User: The target is a bacterial O-methyltransferase: MDERIDNVLAHYDTLRDAERAQRDDPAAARNRHTDRDRRLLAVGPETGRLINVLARSLTAPHILELGTAYGYSTIWLGEAARAAGGHVTTMEVHAHKAAHARDMATKAGLNGYIDFHVGDAVEMIGALAEPIDFVLLDLWKDLYVPCLEAFHPKLAPGAIIVADNMLRPGGDSVQRYGEAVRARAGVTSVLLPVGSGLEVSRFTPTQARDSG

The starting design is a 94-residue minibinder: MSLIEEIDDIFDEIYDKYEDFMEEHGDNDDYTDEDKEILKKLKKKHDEYLKLFREHIKFSMKNPDDDKEIKKFKKKLKKIAKEIDELIEKLLNR

Predicted starting complex, target first:
């Protein structure tokens, strides 16, 4: 990859290592009990590489990232967009996290491929006009099903959907998502034990809906 | 730190604490019927917390300078956050 992208990803790795060291240090944990622990990175590097490979396999994809966070997965998706001739729409509710992600994307030379949106994801999906070729679900798990309902009618044929955190932490919300996505017309899906568990789905619409 | 950033931090802290709790303790064979009722209340309060935060975001995007009303959202969110924290502690200390 481009040296600028490699440097930004290495910077994120340094922050992840520092964050892990703080969580493992009892003295640091006590000092931060009055302050909240913050999660800097939404996905791990194996998940980042996988979503990059999948998104790069598409032709000129419109990539929808639900949950920008601090921008780690955004770098992987932005590089895929540049490589494949596509672009990223990324959505984050917290303005300061989106600002950090934009700064990192700029340092990576990827800002021209990424449209940053701040607000409620379900409303913002409703406003999208372009078909969607790739989705990463990595926001609050309670919103996975509402987001699926919003973006499913906007999926292009052959679209890929990746939902993170299906196994860790897991829970009722992601189980409902797994059931909902597998029940959607034209969707086939598999749960992969990569990172925190990934539900990987493909949308292939059919003409005969009433064949039963 | 801006008022909106303060509210974001409050929400994230308890949202993350809830998720960590549910991962570790959400499915516990030793829970009594009383424990299960507390867990049900906890899940309901979490749903209310998320709904209220989403209402706050919608309002604040349209009215970023209405500090008085945004402070009302902060107060309501802090109240639910305390209730969630107390329900978690009840289940941990059972």
């Amino acid at each position: 990859m481009d040296e600028r992208i490699d440097n930004v990803l290495a910077h994120y790795d340094t922050l992840r290592d520092a964050e892990r060291a703080q969580r493992d240090d009892p003295a640091a944990a006590r000092n931060r009990h009055t302050d909240r622990d913050r999660r800097l990175l939404a996905v791990g590097p194996e998940t980042g590489r996988l979503i990059n490979v999948l998104a790069r396999s598409l032709t000129a994809p419109h990539i929808l990232e639900l949950g920008t966070a601090y921008g780690y997965s955004t770098i992987w998706l932005g590089e895929a967009a540049r490589a494949a001739g596509g672009h990223v729409t990324t959505m984050e509710v917290h303005a300061h996290k989106a600002a950090h992600a934009r700064d990192m994307a700029t340092k990576a030379g990827l800002n021209g491929y990424i449209d940053f949106h701040v607000g409620d994801a379900v409303e913002m999906i409703g406003a999208l006009a372009e078909p969607i070729d790739f989705v990463l679900l990595d926001l609050w798990k309670d919103l996975y099903v509402p987001c699926l309902e919003a973006f499913h009618p906007k999926l292009a044929p052959g679209a890929i959907i990746v939902a993170d955190n299906m196994l860790r932490p897991g829970g009722d919300s992601v189980q409902r998502y797994g059931e909902a996505v597998r029940a959607r017309a034209g969707v086939t899906s598999v749960l992969l034990p990569v990172g925190s568990g990934l539900e990987v789905s493909r949308f292939t619409p059919t003409q005969a809906r009433d064949s039963g | 730190m801006s008022l909106i950033e303060e509210i974001d931090d409050i929400f994230d802290e308890i949202y993350d604490k809830y998720e960590d709790f549910m991962e570790e303790h959400g499915d516990n064979d030793d829970y009594t019927d009383e424990d299960k009722e507390i867990l049900k209340k906890l899940k309901k309060k979490h749903d209310e917390y998320l709904k209220l935060f989403r209402e706050h975001i919608k309002f604040s995007m349209k009215n970023p300078d209405d500090d008085k009303e945004i402070k009302k959202f902060k107060k309501k969110l802090k109240k639910i956050a305390k209730e969630i924290d107390e329900l978690i502690e009840k289940l941990l200390n059972r």

How does it sit?

Advisor: All structures and outcomes here are computed, not measured. Two binder helices meet the target, with Phe11, Tyr15, Leu50 and Phe53 gathered around its Trp140. Binder Asp12 engages target His94 and Lys97, while binder Arg54 and Lys58 pair with target Asp120 and Glu123.

User: The first variant makes L50Q and F53Y. Both old residues touch target Trp140, with Leu50 also against Asp142 and Phe53 against His94. What happens?

Advisor: It comes out far behind in the prediction, with no reliable placement. Added polarity beside Trp140 may be costly in this setting, but neither change is isolated.

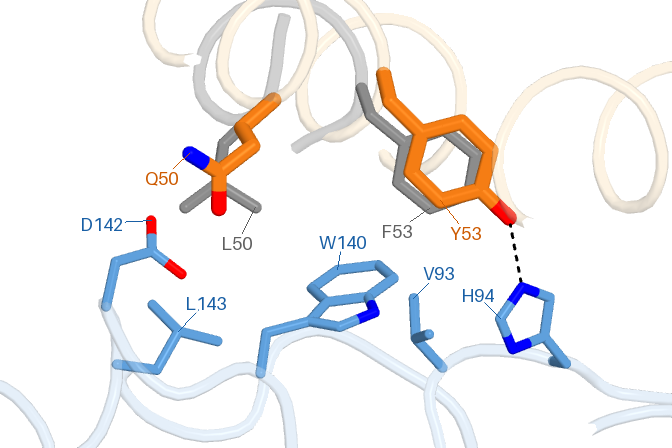
F53Y and L50Q near target His94, Trp140 and Asp142, with old side chains gray, new ones orange and target residues blue. The close-ups each come from a single predicted structure, whose polar contacts are dashed; only those that persist from model to model count as bonds in the text.

User: What about F11L, E13S and E19D? Phe11 rests on target Trp140, Glu13 has no steady partner, and Glu19 pairs with target Lys141.

Advisor: They are predicted to destabilize the complex greatly. The pose is uncertain; a lost aromatic ring and a shorter acid could both matter.

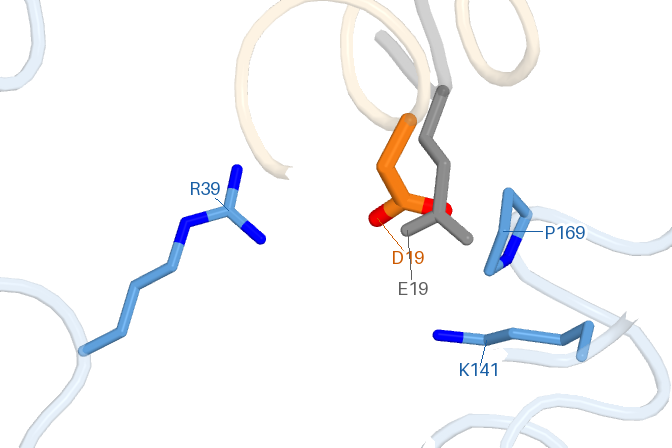
E19D near target Arg39, Lys141 and Pro169.

User: And L50Q with K58R, replacing the leucine on target Trp140 and Asp142 and the lysine paired with Glu123?

Advisor: This variant falls far behind in the prediction. Without a dependable pose, contacts cannot say why.

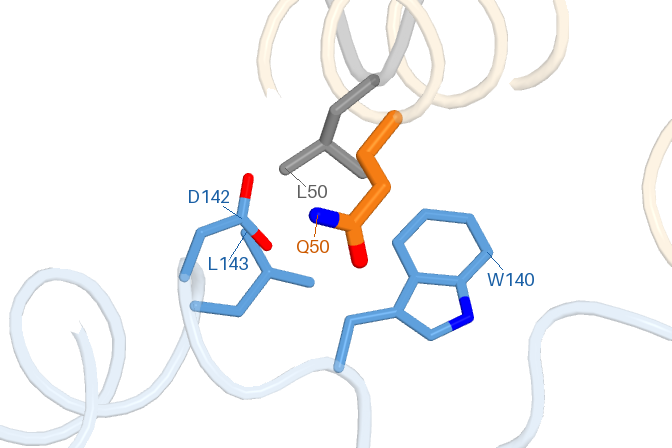
L50Q beside target Trp140, Asp142 and Leu143.

User: E19R and F53Y alter the salt bridge to target Lys141 and the ring against His94 and Trp140. How do they fare?

Advisor: A large destabilization is predicted, and no clear arrangement emerges. Arginine may repel Lys141, though the tyrosine could also contribute.

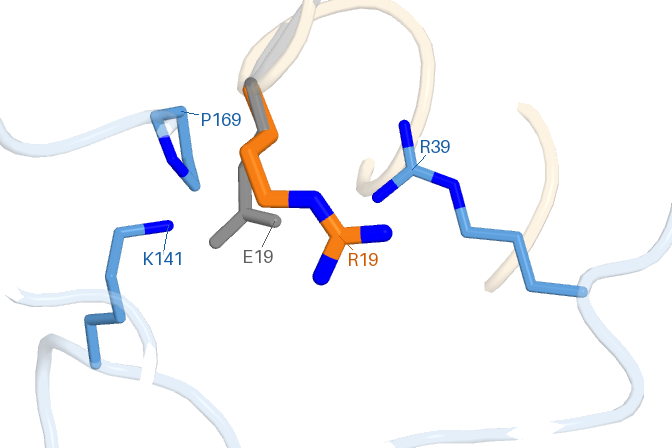
E19R overlaid on the earlier pose, near target Arg39 and Lys141.

User: What of D9E and H46Q? Asp9 pairs with target Arg38, and His46 hydrogen-bonds to target Asp142.

Advisor: The variant comes out behind in the prediction. Neither replacement keeps a steady partner, the binder shifts, and its Tyr15 loses a hydrogen bond to Asp142. These polar links may help position the starting design.

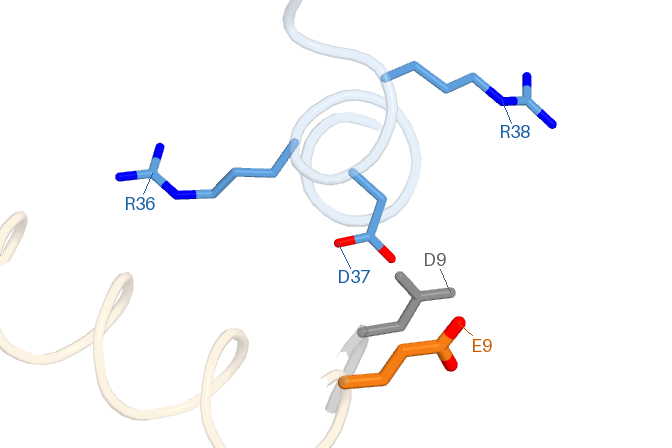
D9E near target Arg36, Asp37 and Arg38.

User: Consider D8F, D20E and K58R. Asp8 hydrogen-bonds to target His94; Asp20 and Lys58 pair with target Arg39 and Glu123.

Advisor: Together they are predicted to destabilize the complex severely, leaving its geometry unresolved. Phenylalanine cannot keep the side-chain hydrogen bond and might crowd His94.

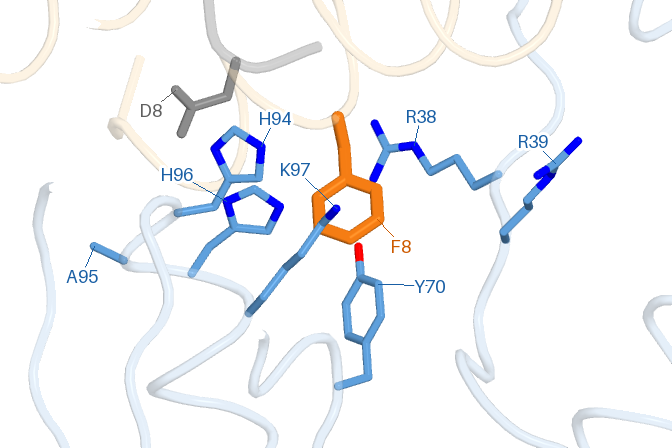
D8F overlaid on the earlier pose, near target His94 and Lys97.

User: How about E13D, K17R and M61Q? Only Met61 has a steady contact, against target Val118.

Advisor: This variant comes out ahead in the prediction and becomes the incumbent, the design that receives subsequent changes. Gln61 hydrogen-bonds to the Val118 backbone, Asp13 grazes target His33, and Arg17 has no steady partner. An amide plausibly suits that strand's accessible backbone, although the changes share the credit.

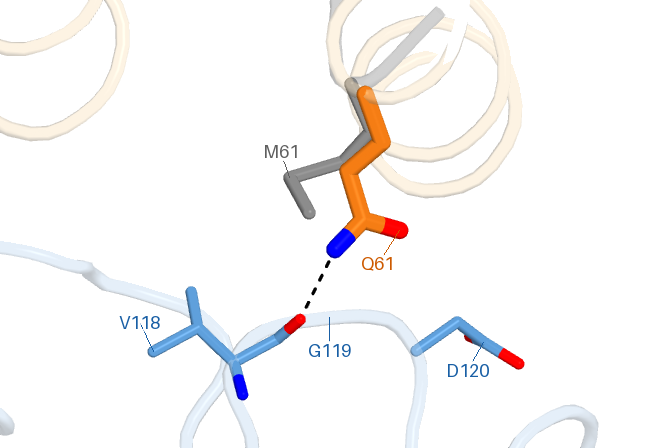
M61Q beside target Val118, Gly119 and Asp120.

User: What do D20Y, I57F and K58Y do? Asp20 pairs with target Arg39, Ile57 lies on target Val93 and Gly119, and Lys58 on target Asp120 and Glu123.

Advisor: The prediction puts them far behind, without a trustworthy pose. The rings may be too bulky, and they also remove charges that complement the target.

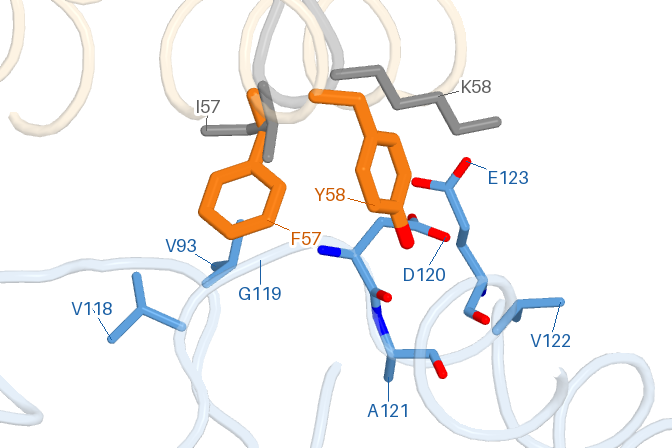
I57F and K58Y overlaid on the earlier pose, near target Val93, Gly119, Asp120 and Glu123.

User: And D8T with K58H, replacing the aspartate bonded to target His94 and the lysine against Asp120 and Glu123?

Advisor: They are predicted to destabilize the complex strongly. Thr8 touches His94 without the hydrogen bond, His58 hydrogen-bonds to Glu123, and binder Arg54 gains contact with target Val122. A mostly neutral histidine may serve this acidic patch poorly.

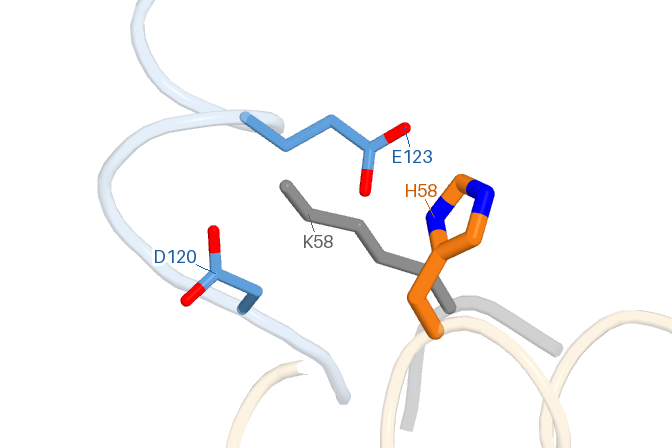
K58H beside target Asp120 and Glu123.

User: What about Y15K and I57V? Tyr15 touches target Trp140 and hydrogen-bonds to Asp142; Ile57 covers target Val93 and Gly119.

Advisor: The pair lands far behind in the prediction. Lys15 still touches Trp140 but loses the bond and sits near the target's positive Arg39. Val57 keeps the same neighbors. Repulsion and thinner packing are both plausible costs.

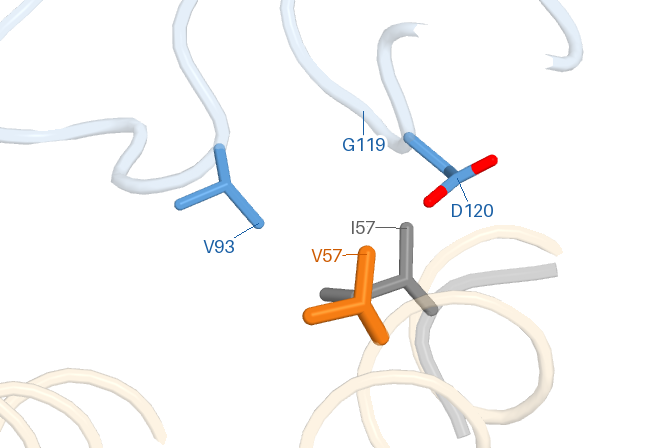
I57V near target Val93 and Gly119.

User: Take D8S, D47L and K58R. Asp8 bonds to target His94, Asp47 lies near target Asp142, and Lys58 rests against target Asp120 and Glu123.

Advisor: These changes are predicted to stabilize the complex, and all enter the incumbent. Ser8 keeps the hydrogen bond, Leu47 brushes Asp142, and Arg58 forms a salt bridge with Asp120. Relief of repulsion between acids may combine with better charge pairing. K58R also appears in two losing variants, so it guarantees nothing.

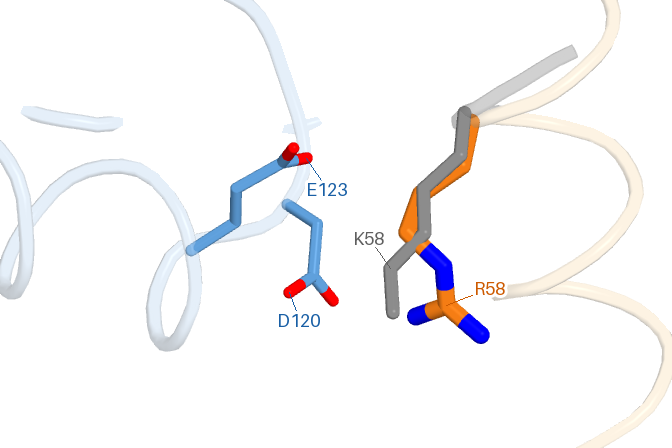
K58R beside target Asp120 and Glu123.

User: What of S8Q, Y15L and Q61M? The old residues hydrogen-bond to target His94, Asp142 and Val118 respectively, and Tyr15 also touches Trp140.

Advisor: This variant trails far behind in the prediction and has no convincing placement. Losing the ring at Trp140 or the backbone bond might explain it, as might extra bulk beside His94.

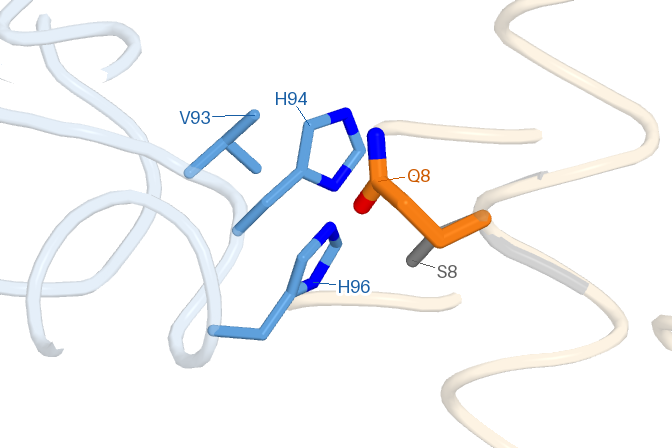
S8Q overlaid on the earlier pose, near target Val93, His94 and His96.

User: And Y15F, D20H and Q61H? Tyr15 and Gln61 have those same contacts, while Asp20 now pairs with target Arg38.

Advisor: It comes out about level in the prediction, so the incumbent stays. Phe15 retains target Trp140, which binder Arg54 now touches too. His61 keeps the bond to target Val118, and His20 has no steady partner. This suggests that the ring at position 15 matters more than its hydroxyl.

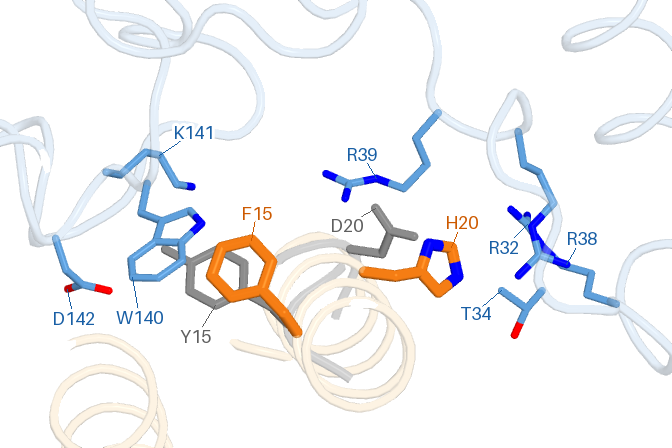
Y15F and D20H near target Arg38, Trp140 and Asp142.

User: How do D16N and L50Q fare? Asp16 pairs with target Arg38, and Leu50 contacts target Trp140, Asp142 and Leu143.

Advisor: They come out ahead in the prediction and are both kept. Gln50 stays against Trp140 and hydrogen-bonds to Asp142, while Asn16 skims target His33. Binder Arg54 gains packing against Asp120 and Trp140, though Ser8 and His46 lose their hydrogen bonds to the target.

Given the two earlier losses involving L50Q, context appears to matter. Perhaps glutamine suits Asp142 once binder Asp47 is gone, but no variant isolates that idea.

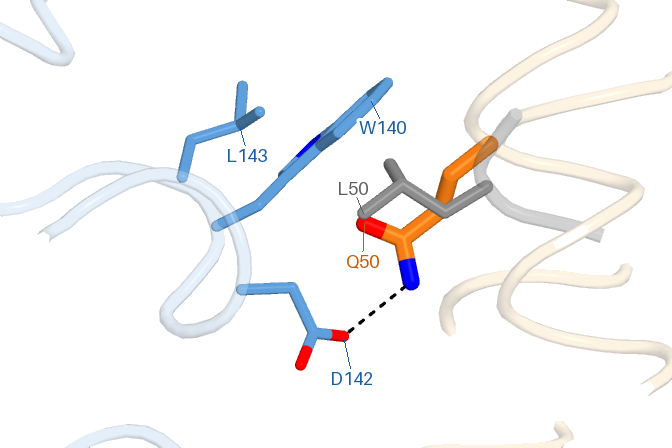
L50Q beside target Trp140, Asp142 and Leu143.

User: What about E5T, I14V and E23D? None of the old residues steadily touches the target in the incumbent.

Advisor: They are predicted to destabilize the complex greatly. Asp23 just reaches target Pro169, binder Asp20 pairs with target Arg38, and binder Arg54 loses packing against Asp120. These contacts hardly explain so large a drop; threonine, valine and aspartate may weaken the binder's first helix.

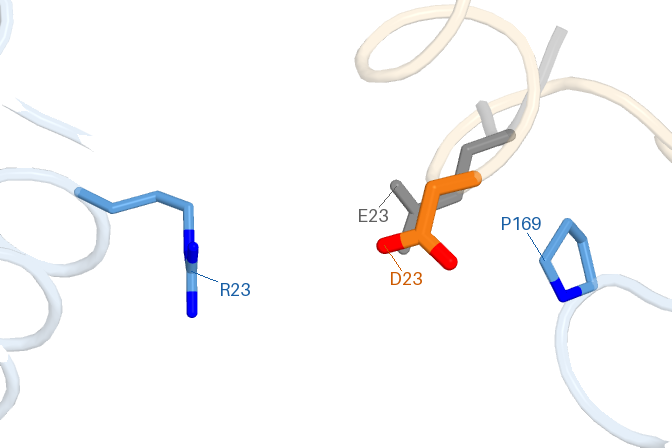
E23D near target Arg23 and Pro169.

User: Which design is best overall?

Advisor: The incumbent carrying D8S, E13D, D16N, K17R, D47L, L50Q, K58R and M61Q comes out far ahead of the start in the prediction, with a confidently modelled interface.

Its sequence is: MSLIEEISDIFDDIYNRYEDFMEEHGDNDDYTDEDKEILKKLKKKHLEYQKLFREHIRFSQKNPDDDKEIKKFKKKLKKIAKEIDELIEKLLNR

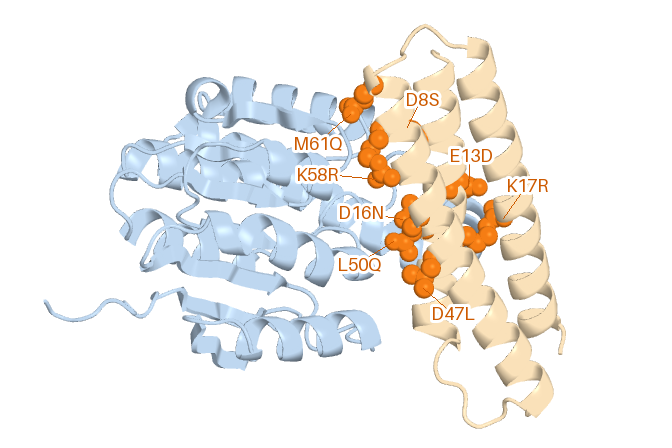
The final complex, with the target pale blue, the binder pale orange and changed side chains as orange spheres.

User: What does this target want from a binder?

Advisor: The predictions favor aromatic rings at binder positions 11, 15 and 53 around target Trp140, and isoleucine at 57 against target Val93 and Gly119. Binder Asp12 holds target His94 and Lys97, though it is never varied.

The target's Asp120 and Glu123 favor positive partners, supplied by Arg54, Arg58 and Lys62. Its Asp142 suits uncharged Leu47 together with hydrogen-bonding Gln50, and its Val118 backbone suits glutamine or histidine at 61. On the first helix, binder Asp20 and Glu24 meet target His33 and Arg32.

The predictions discourage bulk at 8 and 57, an acid at 47, losing the ring at 15 or the charge at 58, and poor helix formers at 5, 14 and 23. Every variant combines changes, so each preference remains an inference.